An arginine stands at the end of a helix in the target, ribonuclease VapC from Cyanophyceae, offering a positive charge beside a nonpolar loop and not far from a cluster of acidic side chains. A helical minibinder of 92 residues is fitted against this surface and then altered. All structures and binding changes described here come from a computational model, and none has been measured.

Target sequence: MKALFDTNILVSAMIEAHPNHAISLPWIQRVRNKSISGYISTHSIAELYAVITRLPLPKPLSTQQVHDIIINNLESFHTVDLESADYLQVLKNVTHLNITGGGIYDAIIAQTAIKANVDILLTFNSKHFIRLGKHIAQLVKDPSVWKDIN

Starting binder sequence: MTKEEEAKYIKKLVKILREDAEDGATSRVIRYQIDYFGPALPFKDKKDFKKFLRKVKKELKEIVEESDGDDDDDEEMYSDVFDVLDEYINAD

The two are predicted to dock like this:
């Protein structure tokens, strides 16, 4: 099974105090033990850094510590690059759907899932992906209500 | 949660959201930061979390109004932050 991990799954898996840590951690562990093939967008690396460096953790993390946490946790993942053509396709899709503003960033994650030909897109924010079309909606799984059919 | 604990976490989230507005953070970054606070804190239910977020929004509005009053540039800078807050406050 091929799974794209949305950034909120990764944040929660990396931060022990995160309320969804217990839900997300087993999914990263399945990637590490190769039970599933894990995929991330290169865009998510930037989002991970932006989110984690500002979280009000009990012990503040330095930028180097955040870097090391991200690199160590992503070691087993396939990183999916997006090229100019992928961004132009995102632009066509959001224009067709009349999606404006920050919704384009959800479309970038969805385009990554299409490019990698994944079986599922793991996220806690299902509504933001479902509106992107039926082909994305059928990939979306929220692990808080769905664990694994296999 | 005690009043003192709540006031502490209101100030923490207000600080983060002000920095997000100043940085031009995307709605996705803002959302993931708010997601840390909701279930991680001892709120009784979603209604209690929404009350917390309304207090955060109120404090942010006061900061925006105190800086320049009705300055359109300041209100535009915070628009994504307010939109995301409203998303959580108005959720079912």
């Amino acid at each position: 099974m091929k799974a794209l991990f949305d950034t909120n799954i990764l944040v929660s898996a990396m931060i022990e105090a995160h309320p969804n840590h217990a839900i997300s951690l087993p999914w990263i562990q399945r990637v590490r033990n190769k039970s599933i093939s894990g995929y991330i967008s290169t865009h998510s690396i930037a989002e991970l850094y932006a989110v984690i460096t500002r979280l009000p953790l009990p012990k503040p993390l330095s930028t180097q510590q955040v870097h090391d946490i991200i690199i160590n946790n992503l070691e087993s993942f396939h990183t999916v690059d997006l090229e100019s053509a992928d961004y132009l396709q995102v632009l066509k899709n959001v224009t067709h759907l009349n999606i404006t503003g920050g919704g384009i960033y959800d479309a970038i994650i969805a385009q990554t899932a299409i490019k990698a030909n994944v079986d599922i897109l793991l996220t806690f924010n299902s509504k933001h992906f479902i509106r992107l079309g039926k082909h994305i909606a059928q990939l979306v799984k929220d692990p808080s209500v769905w664990k694994d059919i296999n | 949660m005690t009043k003192e604990e709540e006031a502490k976490y209101i100030k923490k989230l207000v600080k983060i959201l002000r920095e997000d507005a100043e940085d031009g953070a995307t709605s996705r970054v803002i959302r993931y930061q708010i997601d840390y606070f909701g279930p991680a804190l001892p709120f009784k239910d979603k209604k209690d979390f929404k009350k917390f977020l309304r207090k955060v929004k109120k404090e942010l509005k006061e900061i925006v109004e105190e800086s320049d009053g009705d300055d359109d540039d300041d209100e535009e800078m915070y628009s994504d932050v307010f939109d995301v807050l409203d998303e959580y406050i108005n959720a079912d």

The arginine is R54, and the binder's first helix meets it with E19 and D23. From the second helix, binder R28 reaches the target's acidic D6, E47 and D106, while Y36 and F37 rest against the loop around target P56. Each variant is made from the running best and compared with it, and swaps always refer to the binder.

According to the prediction, the Y36I variant binds the target worse than the running best. The tyrosine in helix 2 lies across target L55, P56 and L57, whereas isoleucine only grazes I15, H18, V51 and L55. Both are largely nonpolar, but a short, branched side chain probably cannot cover the loop as a broad ring does. Y36 stays.

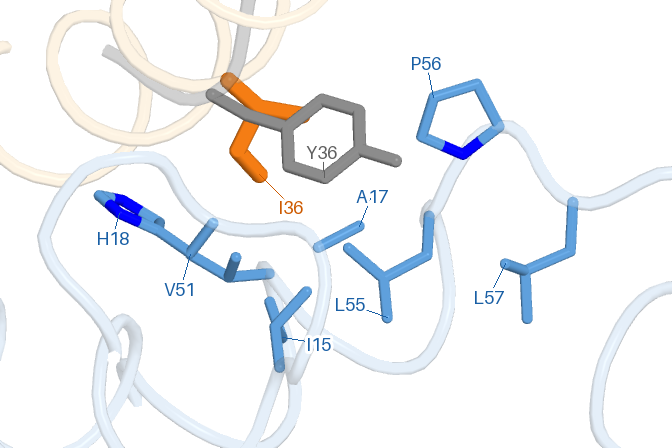
Y36I near target L55, P56 and L57, with the old side chain gray, the new one orange and target residues blue. Each close-up shows one of several predicted models, with close polar atoms joined by dashes; a bond that most other predictions lack is treated as absent in the text.

The D35F form of the binder is expected to grip the target about as tightly. The aspartate, also in helix 2, hardly reaches the target, while phenylalanine settles against its H18, N20 and F124. Added contact need not bring a predicted gain, and the swap is set aside.

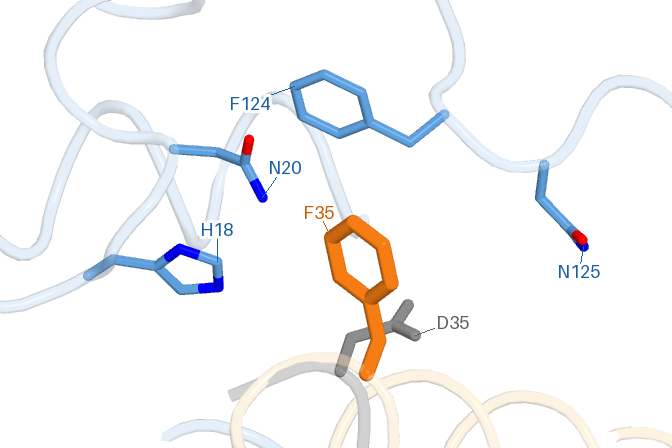
D35F beside target H18, N20, F124 and N125.

There is reason to expect that E19G makes binding stronger. This is surprising, because the glutamate in helix 1 lies along target R54 and forms a salt bridge with it, and glycine scarcely touches it. Elsewhere, binder Y36 gains contact with target A17, and binder E87 loses its salt bridge to K127. With D23 already pairing with R54, removing the long side chain may give the arginine room, though the contacts do not settle the matter. E19G is carried forward.

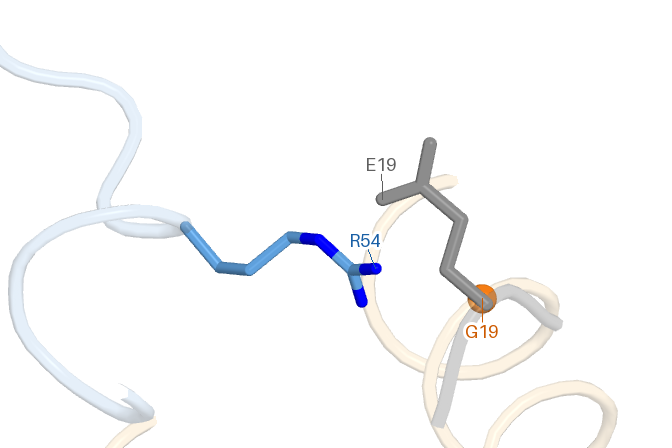
E19G opposite target R54.

Following Q33H, predicted binding is essentially unaltered. The glutamine in helix 2 rests against target V51. Histidine keeps that contact, hydrogen-bonds to the V51 backbone and leans on R54, yet these additions make no clear difference. The running best keeps Q33.

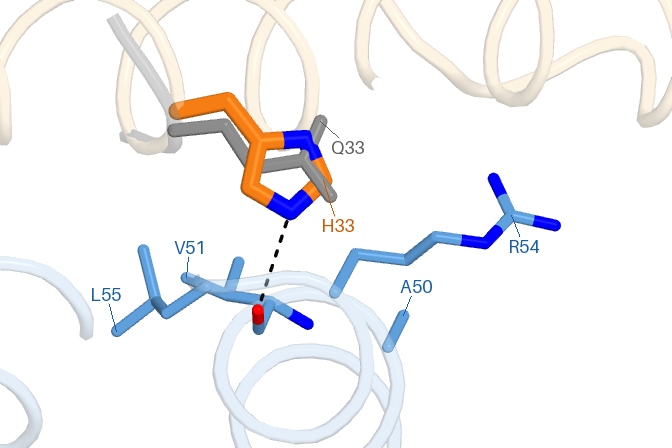
Q33H among target A50, V51, R54 and L55.

With T26Y, R31Y, Y32S and G38M together, modelled binding weakens sharply. The model cannot place this binder reliably, so only the old contacts can be described. T26, in the loop before helix 2, touches target Y105, R31 hydrogen-bonds to H128, and G38 is at the fringe near P19. Y32 hydrogen-bonds to D6 and fills the space by T7, N8 and V51. Serine would leave much of that space empty, but no single swap can be blamed, and all are dropped.

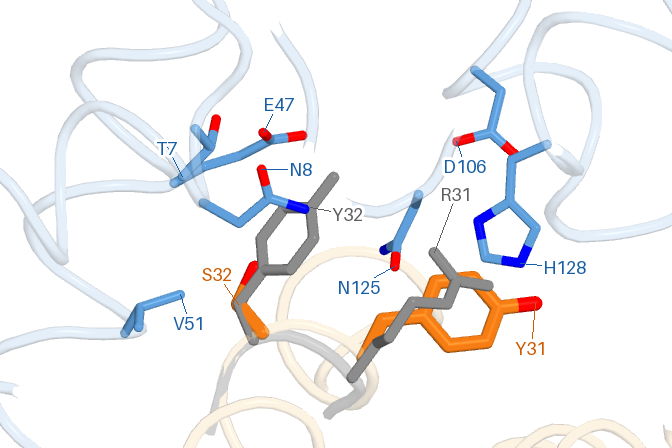
Y32S and R31Y with target T7, N8, E47, V51, D106, N125 and H128.

For the variant combining V29M, R31L, D35N and E87F, binding probably deteriorates greatly. Again no trustworthy arrangement emerges. In the running best, V29 sits against target A50 and V51, D35 is peripheral, and both R31 and E87, the latter from helix 4, hydrogen-bond to target H128. Leucine and phenylalanine side chains cannot make such bonds, which may contribute to the loss. The set is discarded.

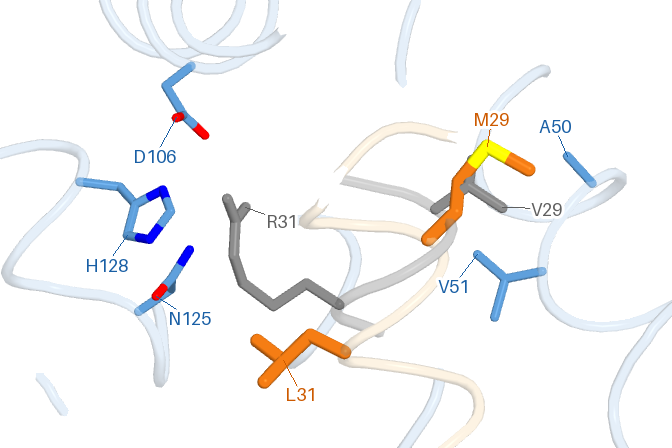
R31L and V29M with target A50, V51, D106, N125 and H128.

According to the prediction, the D23N variant binds worse than the running best. The aspartate forms a salt bridge with target R54, while asparagine, similar in size but neutral, makes only glancing contact. Small gains along helix 2 do not compensate. The negative charge appears to matter here, in contrast to position 19, and D23 is retained.

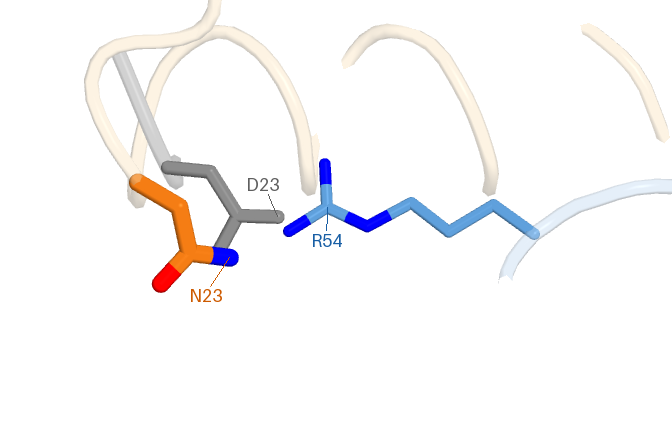
D23N facing target R54.

The V29L form is expected to grip the target less tightly. Valine fits against target A50 and V51, whereas leucine touches A50 and E47 and loses V51. Binder Y32 also loses its hydrogen bond to D6, and binder Q33 its contact with V51. The larger side chain plausibly nudges helix 2 out of position, so V29 remains.

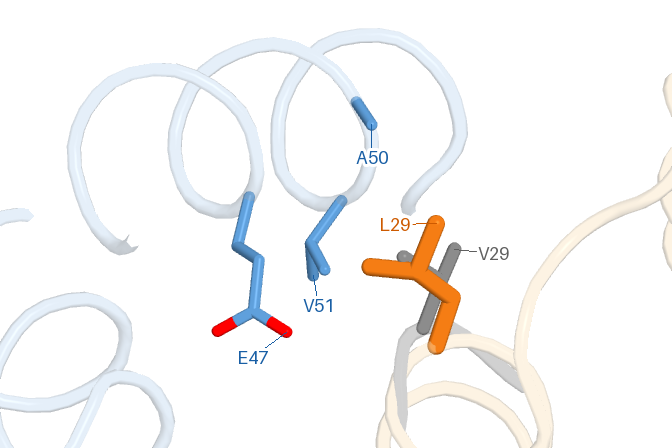
V29L next to target E47, A50 and V51.

There is reason to expect that Q33H, P39L, D73E and D74A together make binding stronger. H33 again hydrogen-bonds to the backbone of target V51 and touches R54. In helix 2, L39 reaches target P19, which the binder's proline did not steadily contact, and the backbone of binder G19 now hydrogen-bonds to R54. Positions 73 and 74, in helix 4, make no lasting contact before or after. Since Q33H alone made little difference, the gain presumably requires at least one of the other swaps. The nonpolar contact of L39 is a candidate, but it has not been isolated. All four are carried forward.

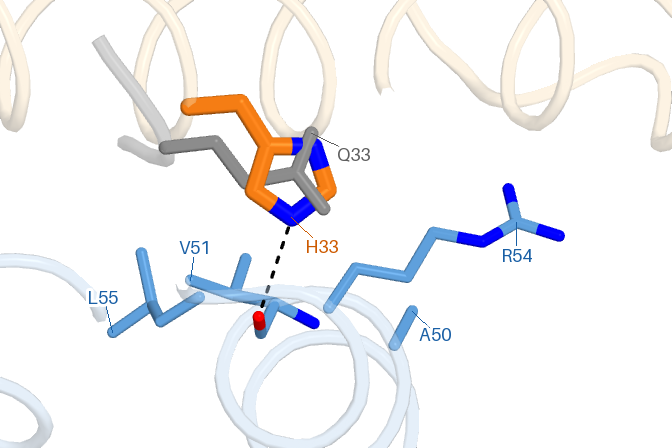
Q33H, one swap of this variant, beside target A50, V51, R54 and L55.

Following F37L, predicted binding is reduced. Both side chains touch target P56 from helix 2, so the contacts do not explain the difference. Aromatic rings often stack well against proline, and leucine may offer a poorer surface. F37 is kept.

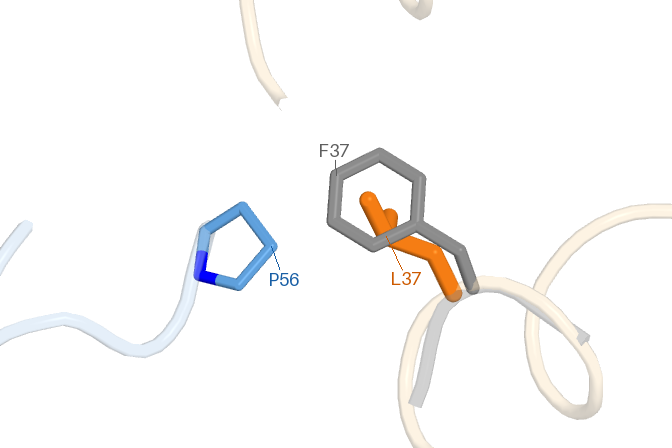
F37L against target P56.

With S27L, Y32T, Y36W and A40D, all in helix 2, modelled binding weakens markedly. L27 touches target G102 but lacks the serine's hydrogen bond to its backbone. T32 keeps V51 and gives up D6, T7 and N8. W36 still covers the L55 to L57 loop, trading P19 for I15 and A17, while D40 brings a charge against P19. Underfilling position 32 is one possible cause among several, and none of these swaps is adopted.

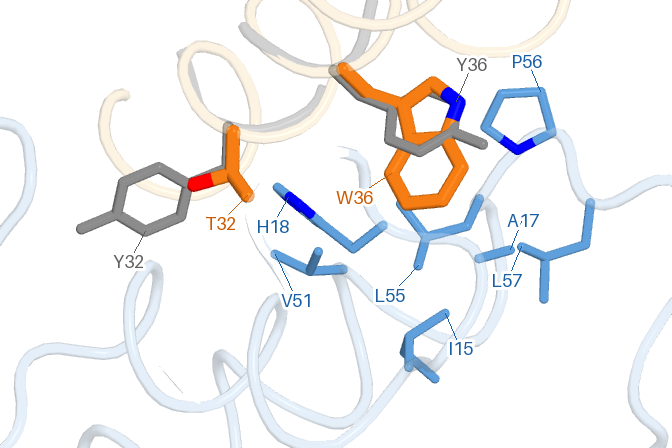
Y36W and Y32T with target I15, A17, H18, V51, L55, P56 and L57.

For the Y32M variant, binding probably improves. Methionine gives up the tyrosine's hydrogen bond to target D6, but keeps T7, N8 and V51 and adds E47. Nearby, binder R28 gains a hydrogen bond to T7, while binder R31 loses a salt bridge to D106. A long, flexible side chain may fit this recess better than a rigid ring, while supplying bulk that serine and threonine lack. Y32M joins the running best.

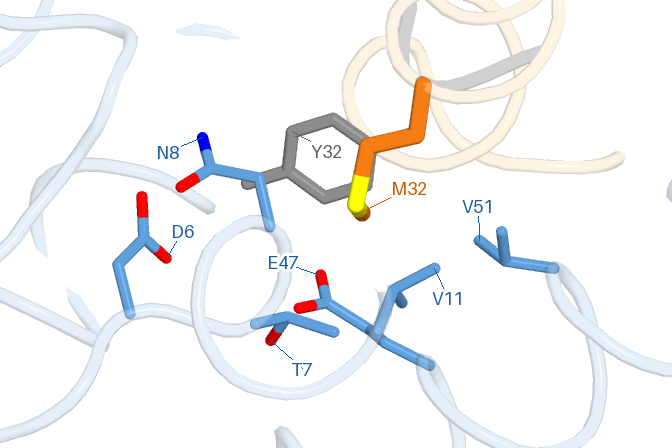
Y32M amid target D6, T7, N8, V11, E47 and V51.

According to the prediction, the Y9Q variant binds much like the running best. Neither residue at this helix 1 position makes steady contact with the target, so a neutral result is reasonable. The swap is not kept.

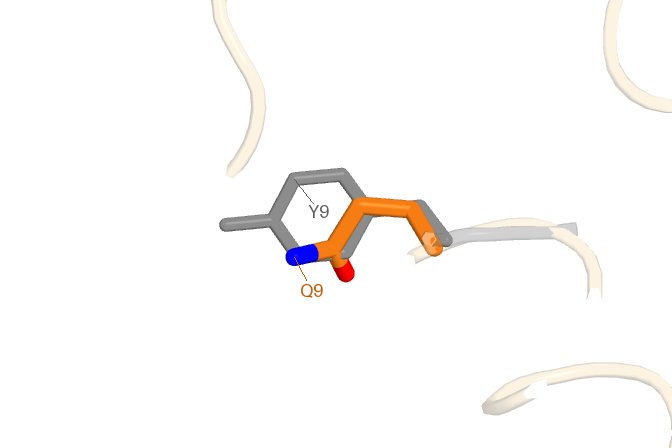
Y9Q, with no target residue close enough to be drawn.

The form carrying G19A, T26Q, V29M and E87I is expected to grip far less tightly. A19 touches target R54 but lacks the glycine's backbone hydrogen bond. Q26 keeps Y105 and adds a hydrogen bond to H43, M29 extends to E47 while holding A50 and V51, and I87 loses the bond to H128. Crowding at 19 or 29 would agree with the earlier single swaps, but the effects cannot be separated. The running best is unchanged.

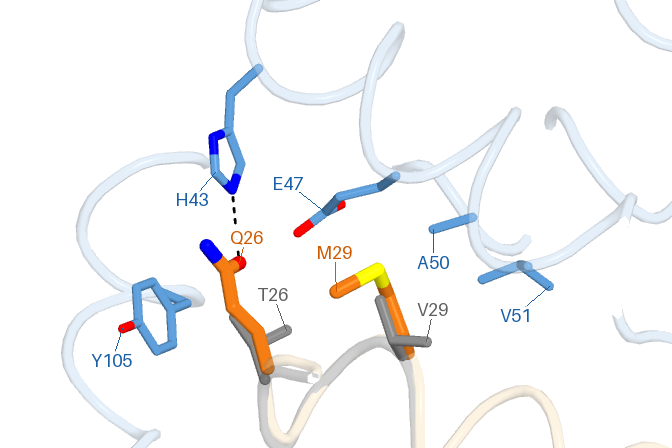
V29M and T26Q with target H43, E47, A50, V51 and Y105.

There is reason to expect that R31W, Y36F, L39R and E87G together make binding weaker. W31 leaves target H128 for N8, F124 and N125, and G87 also loses H128. F36 preserves the tyrosine's contacts, and R39 touches P19 and N20. Losing the hydrogen bonds to H128 is a plausible, unproven cause, and these swaps are left out.

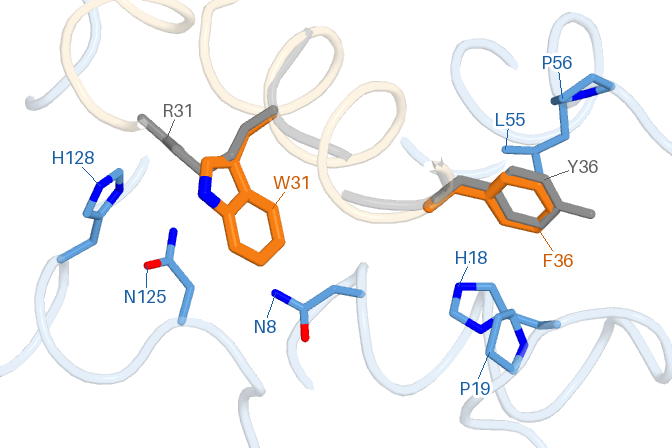
Y36F and R31W with target N8, H18, P19, L55, P56, N125 and H128.

The best design overall is therefore the Y32M variant, which also carries E19G, Q33H, P39L, D73E and D74A. It is predicted to bind far better than the starting binder, and its interface is modelled with confidence.

Final binder sequence: MTKEEEAKYIKKLVKILRGDAEDGATSRVIRMHIDYFGLALPFKDKKDFKKFLRKVKKELKEIVEESDGDDDEAEEMYSDVFDVLDEYINAD

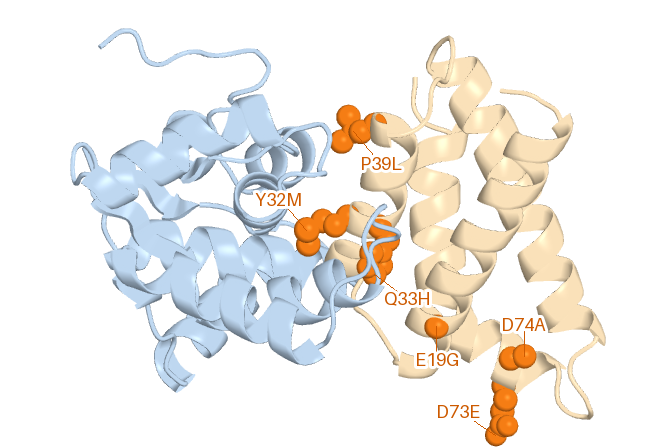
The final complex, with the target pale blue, the binder pale orange and side chains that differ from the start as orange spheres.

Against this target, the predictions favor a closely fitted helix 2. It needs a compact valine at binder position 29 against target A50 and V51, a flexible methionine at 32 by T7, N8, E47 and V51, and aromatic rings at 36 and 37 over the P56 loop. Binder R28 pairs with the acidic D6, E47 and D106 in the final model, although it was never varied. Target R54 is best met by glycine at 19 and a negative charge at 23, with binder D20 also forming a salt bridge.

Support is weaker for H33 and L39, which help only as part of a group, and for the polar R31 and E87 at target H128, which were changed only alongside other residues. The predictions argue against enlarging position 29, neutralizing 23, or replacing the rings at 36 and 37 with branched aliphatic side chains, and they suggest caution with small polar residues at 32.